# Nanobody design against NLPA lipoprotein

The target is the NLPA lipoprotein of Xylophilus ampelinus.

Target sequence: MGLYSKRHKTLAAVPDGATVTLPSDPVNAARALNILAQVGWVQVKPGTDPLVVSERDVVSNPKRLKLVPLEAAQAPRSLDDADVAAIPRATSPSPTGCA

Starting nanobody, numbered sequentially along the chain: DVQLVESGGGLVQAGGSLRVSCAASGRTSSIKTMGWFRQAPGKEREFVAAILSFGGTTYYADSVKGRFTISRDSAKNTVYLQMNSLKPEDTAVYYCAAAPRYGLRSQFGPNFFNYWGQGTQVTVSS

Predicted starting complex, target first:
């Protein structure tokens, strides 16, 4: 899961009121909300299970971000219309990653 | 399987205010986006405002920004449109609309929405 933008080069350049898209499925939505919390854009209620975090658990949104869940069919165009998108990353298979 | 019922339309003088409401019933848990359209005689139905059930995100047509406010009472499955500083050009039938999906502003044409109310007349006299 990563944050992507066509419009902004750094996290600091993202303005207040920015539109941030995230996956609409519960698992990836929870991952996206945790990343937004890790970068300091939202706060999640203390004690919330990170695997089931939802928008109801967001207790602070100081940049007043417009959070928009998207279905996979909408994802190809999200960066044309949004400031930031939280998108699942493809994991790279690596022979050296054998455990 | 979703029904939308508008109320609160009426006659108001230019510069006045009016609040319209839309109550949703039926399978309301499937609703992700609710909004308002309007249609004046001889014109196409045009987007006015929308609100998402996620995070309370709102969108407005440029012609109503700063004058109209959409809000939602999730406990009652009801959305409101507070219309301030009304102009004769705001005269139209106002339709409530709902969709089982989220979207971005560029997607909010009539074809995005699956469920429609019967409309409520708003008339602004000069």
């Amino acid at each position: 899961m990563g944050l992507y933008s066509k419009r902004h080069k750094t996290l600091a350049a993202v303005p207040d009121g920015a539109t941030v898209t995230l996956p609409s499925d519960p698992v990836n939505a929870a991952r996206a909300l945790n990343i937004l919390a890790q970068v300091g854009w939202v706060q999640v209620k203390p004690g919330t299970d990170p695997l089931v975090v939802s928008e109801r658990d967001v207790v602070s949104n100081p940049k007043r971000l417009k959070l928009v869940p998207l279905e996979a069919a909408q994802a190809p165009r999200s960066l044309d219309d949004a400031d930031v998108a939280a998108i699942p990353r493809a994991t790279s298979p690596s022979p050296t990653g054998c455990a | 399987d979703v029904q939308l019922v508008e109320s609160g339309g009426g006659l108001v003088q230019a510069g006045g205010s009016l609040r319209v409401s839309c109550a949703a019933s039926g399978r309301t848990s499937s609703i992700k986006t609710m909004g308002w359209f309007r249609q004046a005689p001889g014109k196409e139905r045009e987007f006015v405002a929308a609100i998402l059930s996620f995070g309370g995100t709102t969108y407005y047509a440029d012609s109503v920004k700063g004058r109209f406010t959409i809000s939602r009472d999730s406990a009652k499955n009801t959305v409101y449109l507070q219309m301030n500083s009304l102009k004769p050009e705001d005269t139209a039938v106002y339709y409530c609309a709902a969709a089982p999906r989220y979207g971005l502003r560029s997607q909010f044409g009539p074809n995005f929405f699956n469920y429609w109310g019967q409309g409520t007349q708003v008339t602004v006299s000069s």

All structures and effects on binding described here are computer predictions, not laboratory measurements.

## CDR2 and CDR3 at the target's strands and D81

When it comes to F54->S, predicted binding to the target gets worse. The binder's F54, in CDR2, rests against target L22, E55, L67 and P69. With serine there, the model cannot place the nanobody reliably, probably because a small polar side chain leaves this largely nonpolar patch uncovered.

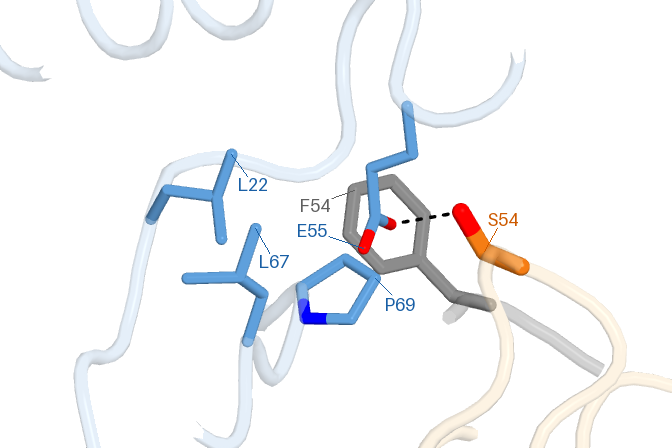
F54->S beside target L22, E55, L67 and P69, with the old side chain in gray, the new one in orange and target residues in blue. In every panel, a dashed line is a polar contact in that particular model; the description keeps to bonds found in a majority of the models.

For the Y102->E variant, the modelled interface binds worse. Y102, in the binder's CDR3, lies against target P69, and with glutamate no dependable binding mode emerges. Aromatic rings stack well on proline, whereas a carboxylate offers little nonpolar surface and is costly to take out of water.

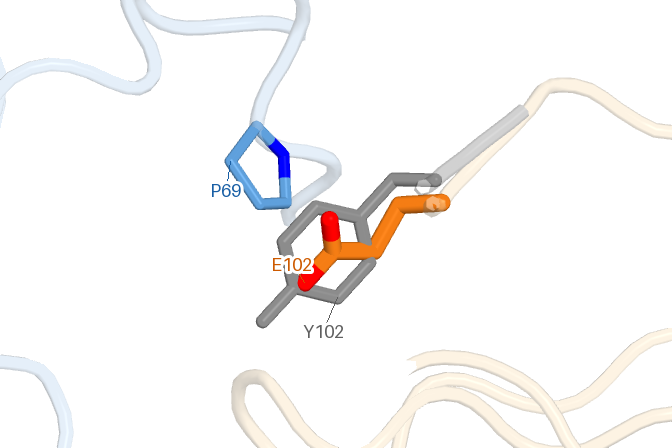
Y102->E next to target P69.

Per the model, L52->M + F54->P appears to compromise binding. The binder's L52 originally touches target V68, beside the patch that F54 covers, and the variant's placement is uncertain. Proline removes the aromatic ring and constrains the CDR2 backbone, but its effect cannot be separated from that of the methionine.

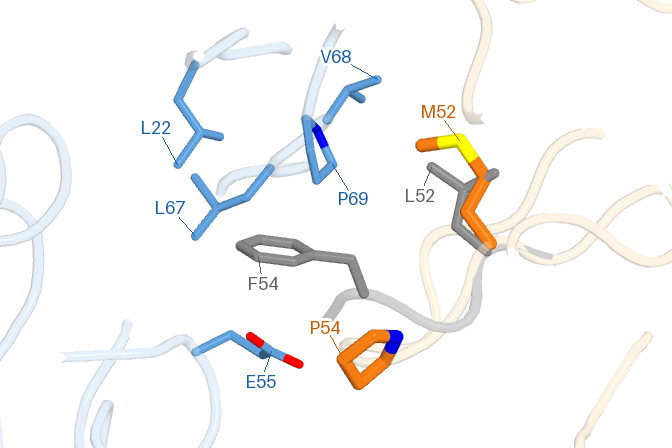
L52->M + F54->P laid onto the earlier design's pose, near target L22, E55, L67, V68 and P69.

Checked in silico, Y102->L + S106->D looks like a downgrade, with no convincing complex. The pair takes the ring off target P69 and replaces the binder's S106, which hydrogen bonds to target D81. Aspartate could repel D81, though either substitution may be responsible.

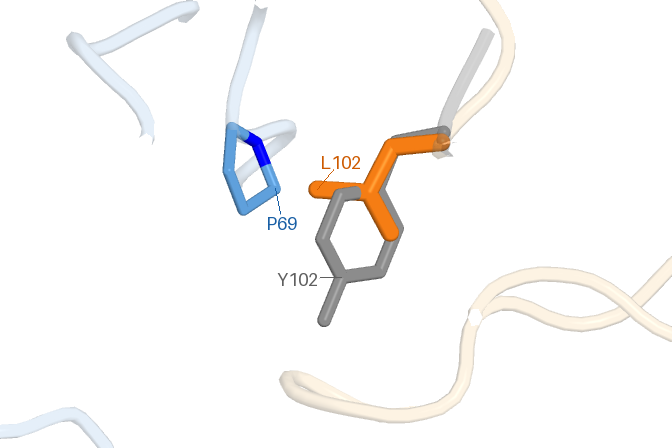
Y102->L laid onto the earlier design's pose, beside target P69.

With S53->H + F54->I, computed binding gets worse. The binder's S53 only grazes target E55, while F54 is well engaged. The variant has no settled position on the target, and this pairing alone cannot tell whether added bulk at 53 or the lost ring at 54 matters more.

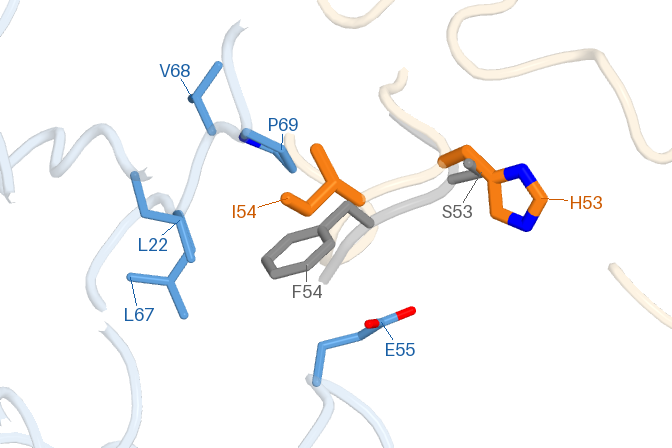
S53->H + F54->I laid onto the earlier design's pose, near target L22, E55, L67, V68 and P69.

The S106->G variant is predicted to bind worse, and its docking becomes uncertain. Glycine has no hydroxyl to donate a hydrogen bond to target D81, and it may also loosen CDR3. As this substitution stands alone, it suggests that the serine does useful work.

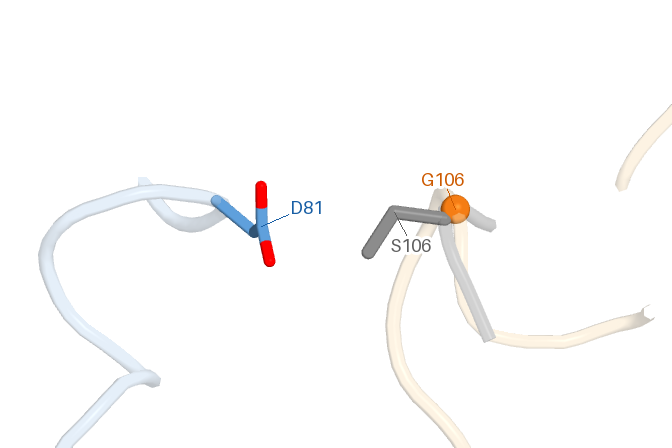
S106->G laid onto the earlier design's pose, beside target D81.

## Binder positions 53, 54 and 59

In the model, Y59->F appears to boost binding. The binder's Y59, in CDR2, just brushes target V68, and phenylalanine makes similarly light contact with T19, K66 and V68. Dropping the hydroxyl may let the ring sit more easily by nonpolar atoms, but such faint contacts do not fully explain the gain. This variant becomes the best design so far, and F59 is carried forward.

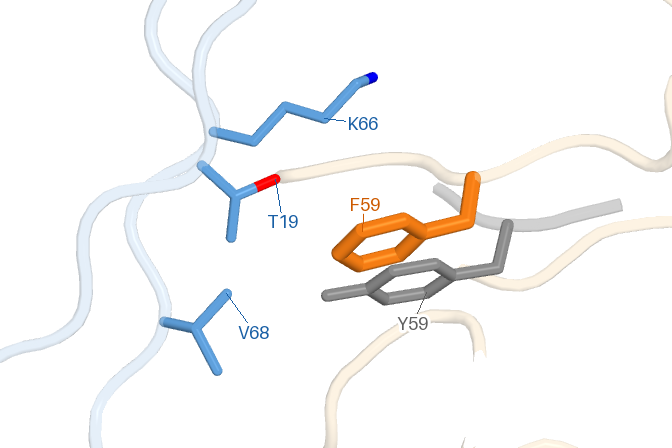
Y59->F near target T19, K66 and V68.

Tested computationally on that background, F54->I looks like a large downgrade. The packing on target L22, E55, L67 and P69 gives way to an unreliable placement, this time with S53 intact. Isoleucine is hydrophobic but shorter and branched near the backbone, so the site seems to need reach or a flat face as well.

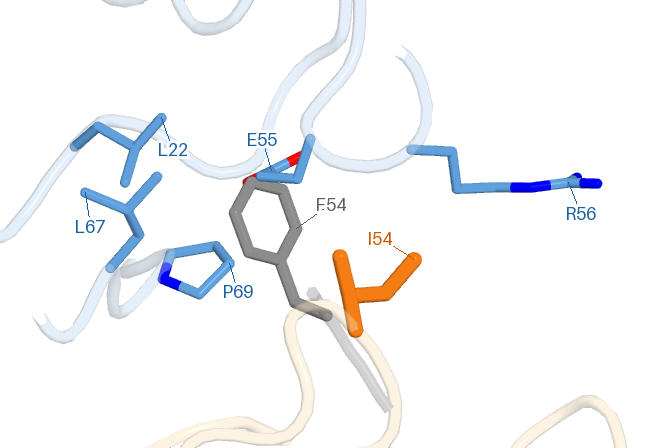
F54->I among target L22, E55, R56, L67 and P69.

As for S53->R, predicted binding gets worse. The binder's serine sits at the fringe of target E55, so arginine could in principle pair with that acid. Instead it makes no persistent contact with the target. Losing so slight a touch hardly accounts for the decline.

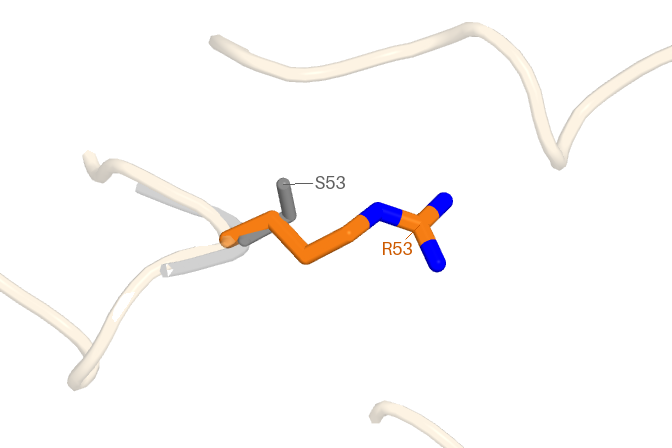
S53->R, with no target residue close enough to be drawn.

For the F54->L variant, the modelled interface binds far worse, and the nanobody's position is again in doubt. Leucine avoids isoleucine's branching next to the backbone, yet it too fails to replace the ring on target L22, E55, L67 and P69. This points to aromatic size and shape as the missing property.

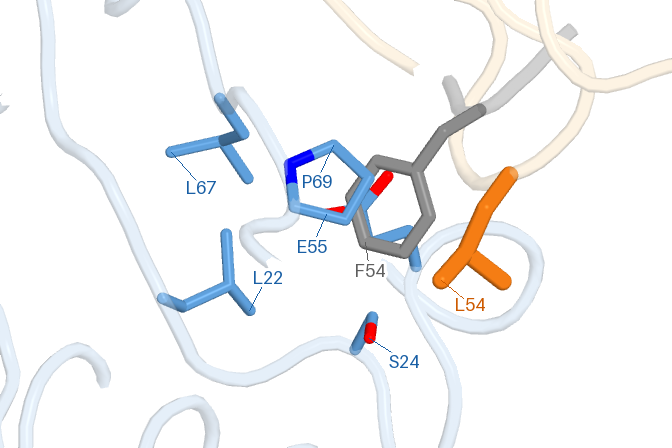
F54->L among target L22, S24, E55, L67 and P69.

## Binder position 104 and the surface from T21 to D81

According to the prediction, T57->V + L104->Q severely compromises binding. The binder's T57 leans on target K66 and hydrogen bonds to the backbone of L67, while L104 in CDR3 nestles among target T21, V68, S78 and D81. The variant yields no trustworthy complex. Valine removes a hydroxyl and glutamine makes a nonpolar contact polar, so either could contribute.

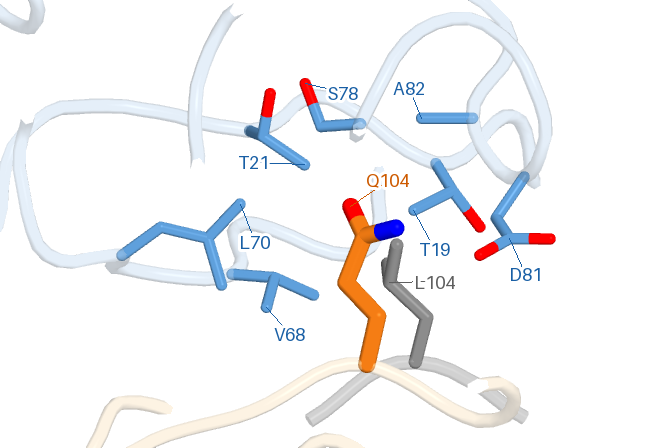
L104->Q among target T19, T21, V68, L70, S78, D81 and A82.

In silico, L104->F + S106->P looks like a downgrade, although the nanobody still docks. F104 keeps target T21, V68 and D81, loses S78 and picks up T19 and A82. P106 rests on D81 but cannot form serine's hydrogen bond. That loss would agree with the glycine result, though the bulkier ring may also fit less well.

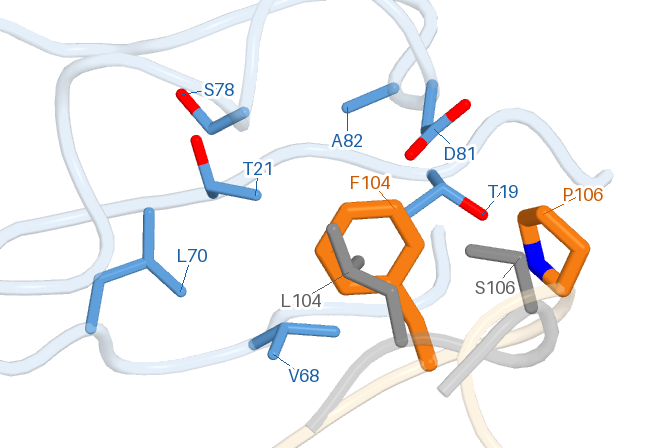
L104->F + S106->P near target T19, T21, V68, S78, D81 and A82.

When it comes to L104->K, computed binding gets far worse, and no clear binding mode remains. Target D81 is nearby and might seem a partner for lysine, but leucine also covers target V68 and T21. Burying a charge there probably costs more than a salt bridge could return.

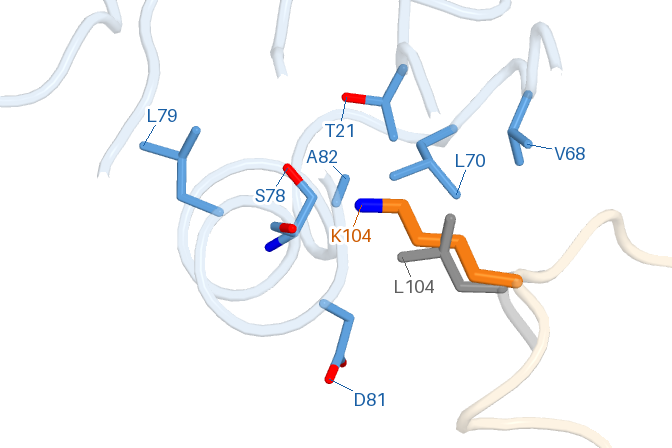
L104->K laid onto the earlier design's pose, near target T21, V68, S78 and D81.

## The target's K66 to P69 strand and its surroundings

For the T57->S + T58->D variant, the interface is predicted to bind better. The binder's S57 preserves threonine's contact with target K66 and its hydrogen bond to the L67 backbone. D58 keeps the backbone hydrogen bond that T58 makes to K66 and adds a salt bridge with that lysine. The charge pair is a plausible reason for the gain, but neither substitution is tried alone. Both join F59 in the best design so far.

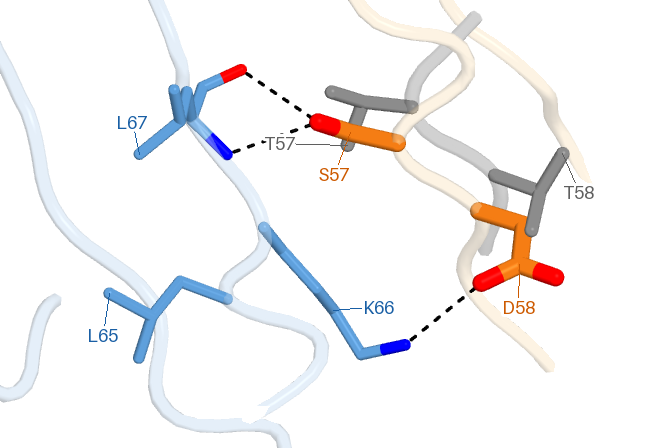
T57->S + T58->D beside target L65, K66 and L67.

Per the model, F54->A + Y102->F appears to compromise binding badly, leaving the complex poorly defined. Both of these binder positions normally touch target P69. Alanine strips away the ring at 54, which fits the earlier losses there, so the variant says little about whether position 102 needs its hydroxyl.

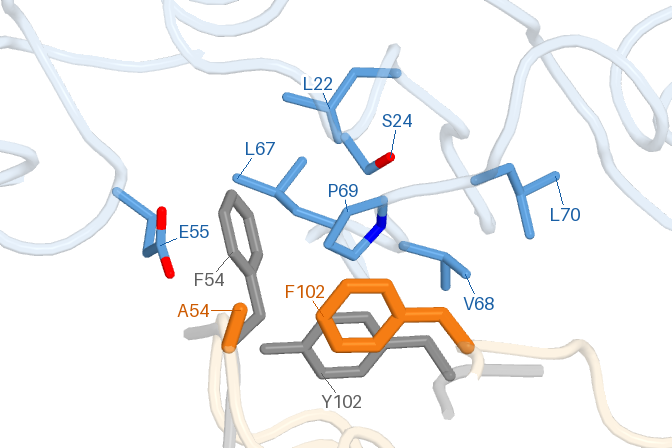
F54->A + Y102->F near target L22, E55, L67, V68 and P69.

Checked in silico, G55->F looks like an upgrade. The binder's G55, in CDR2, makes only a glancing contact with the target's E55. Phenylalanine reaches target V58 and N61, both in loops, as well as L67 on the strand. It likely extends the nonpolar contact of neighboring F54 onto surface that glycine leaves bare, and the substitution is kept.

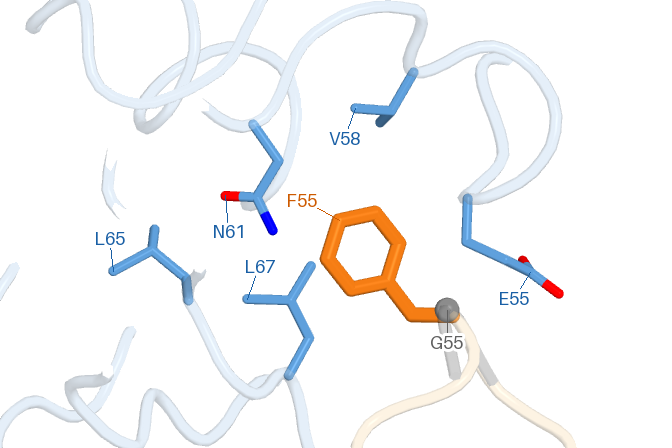
G55->F among target E55, V58, N61, L65 and L67.

## The resulting design

The best design overall carries G55->F + T57->S + T58->D + Y59->F, all in CDR2. It is predicted to bind far better than the starting nanobody, with moderate confidence in the modelled interface.

Final sequence: DVQLVESGGGLVQAGGSLRVSCAASGRTSSIKTMGWFRQAPGKEREFVAAILSFFGSDFYADSVKGRFTISRDSAKNTVYLQMNSLKPEDTAVYYCAAAPRYGLRSQFGPNFFNYWGQGTQVTVSS

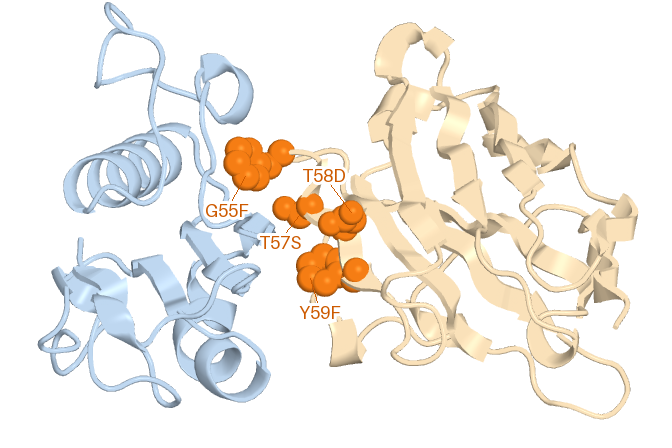
The whole final complex, with the target in pale blue, the binder in pale orange and side chains that differ from the start as orange spheres.

## What this target wants from a binder

The predictions favor a binder that covers the target's K66 to P69 strand with nonpolar side chains and adds a few well-placed polar contacts. The clearest preference is for phenylalanine at binder position 54, against target L22, E55, L67 and P69. Another phenylalanine at 55 extends the coverage to target V58 and N61. Binder L52 and F59 rest on target V68, with F59 also meeting K66. In CDR3, the model favors keeping Y102 on target P69 and leucine at 104 against target T21, V68 and D81.

The favored polar contacts are a small hydroxyl residue at binder position 57, hydrogen bonded to the target's L67 backbone, an aspartate at 58 forming a salt bridge with target K66, and a serine at 106 hydrogen bonded to target D81. The evidence for S57 and D58 applies to them as a pair.

The predictions argue against small or aliphatic residues at binder position 54, glutamate at 102, and giving up the hydroxyl at 106. They also discourage adding a positive charge just because a target acid is close, since arginine at 53 and lysine at 104 both weaken computed binding.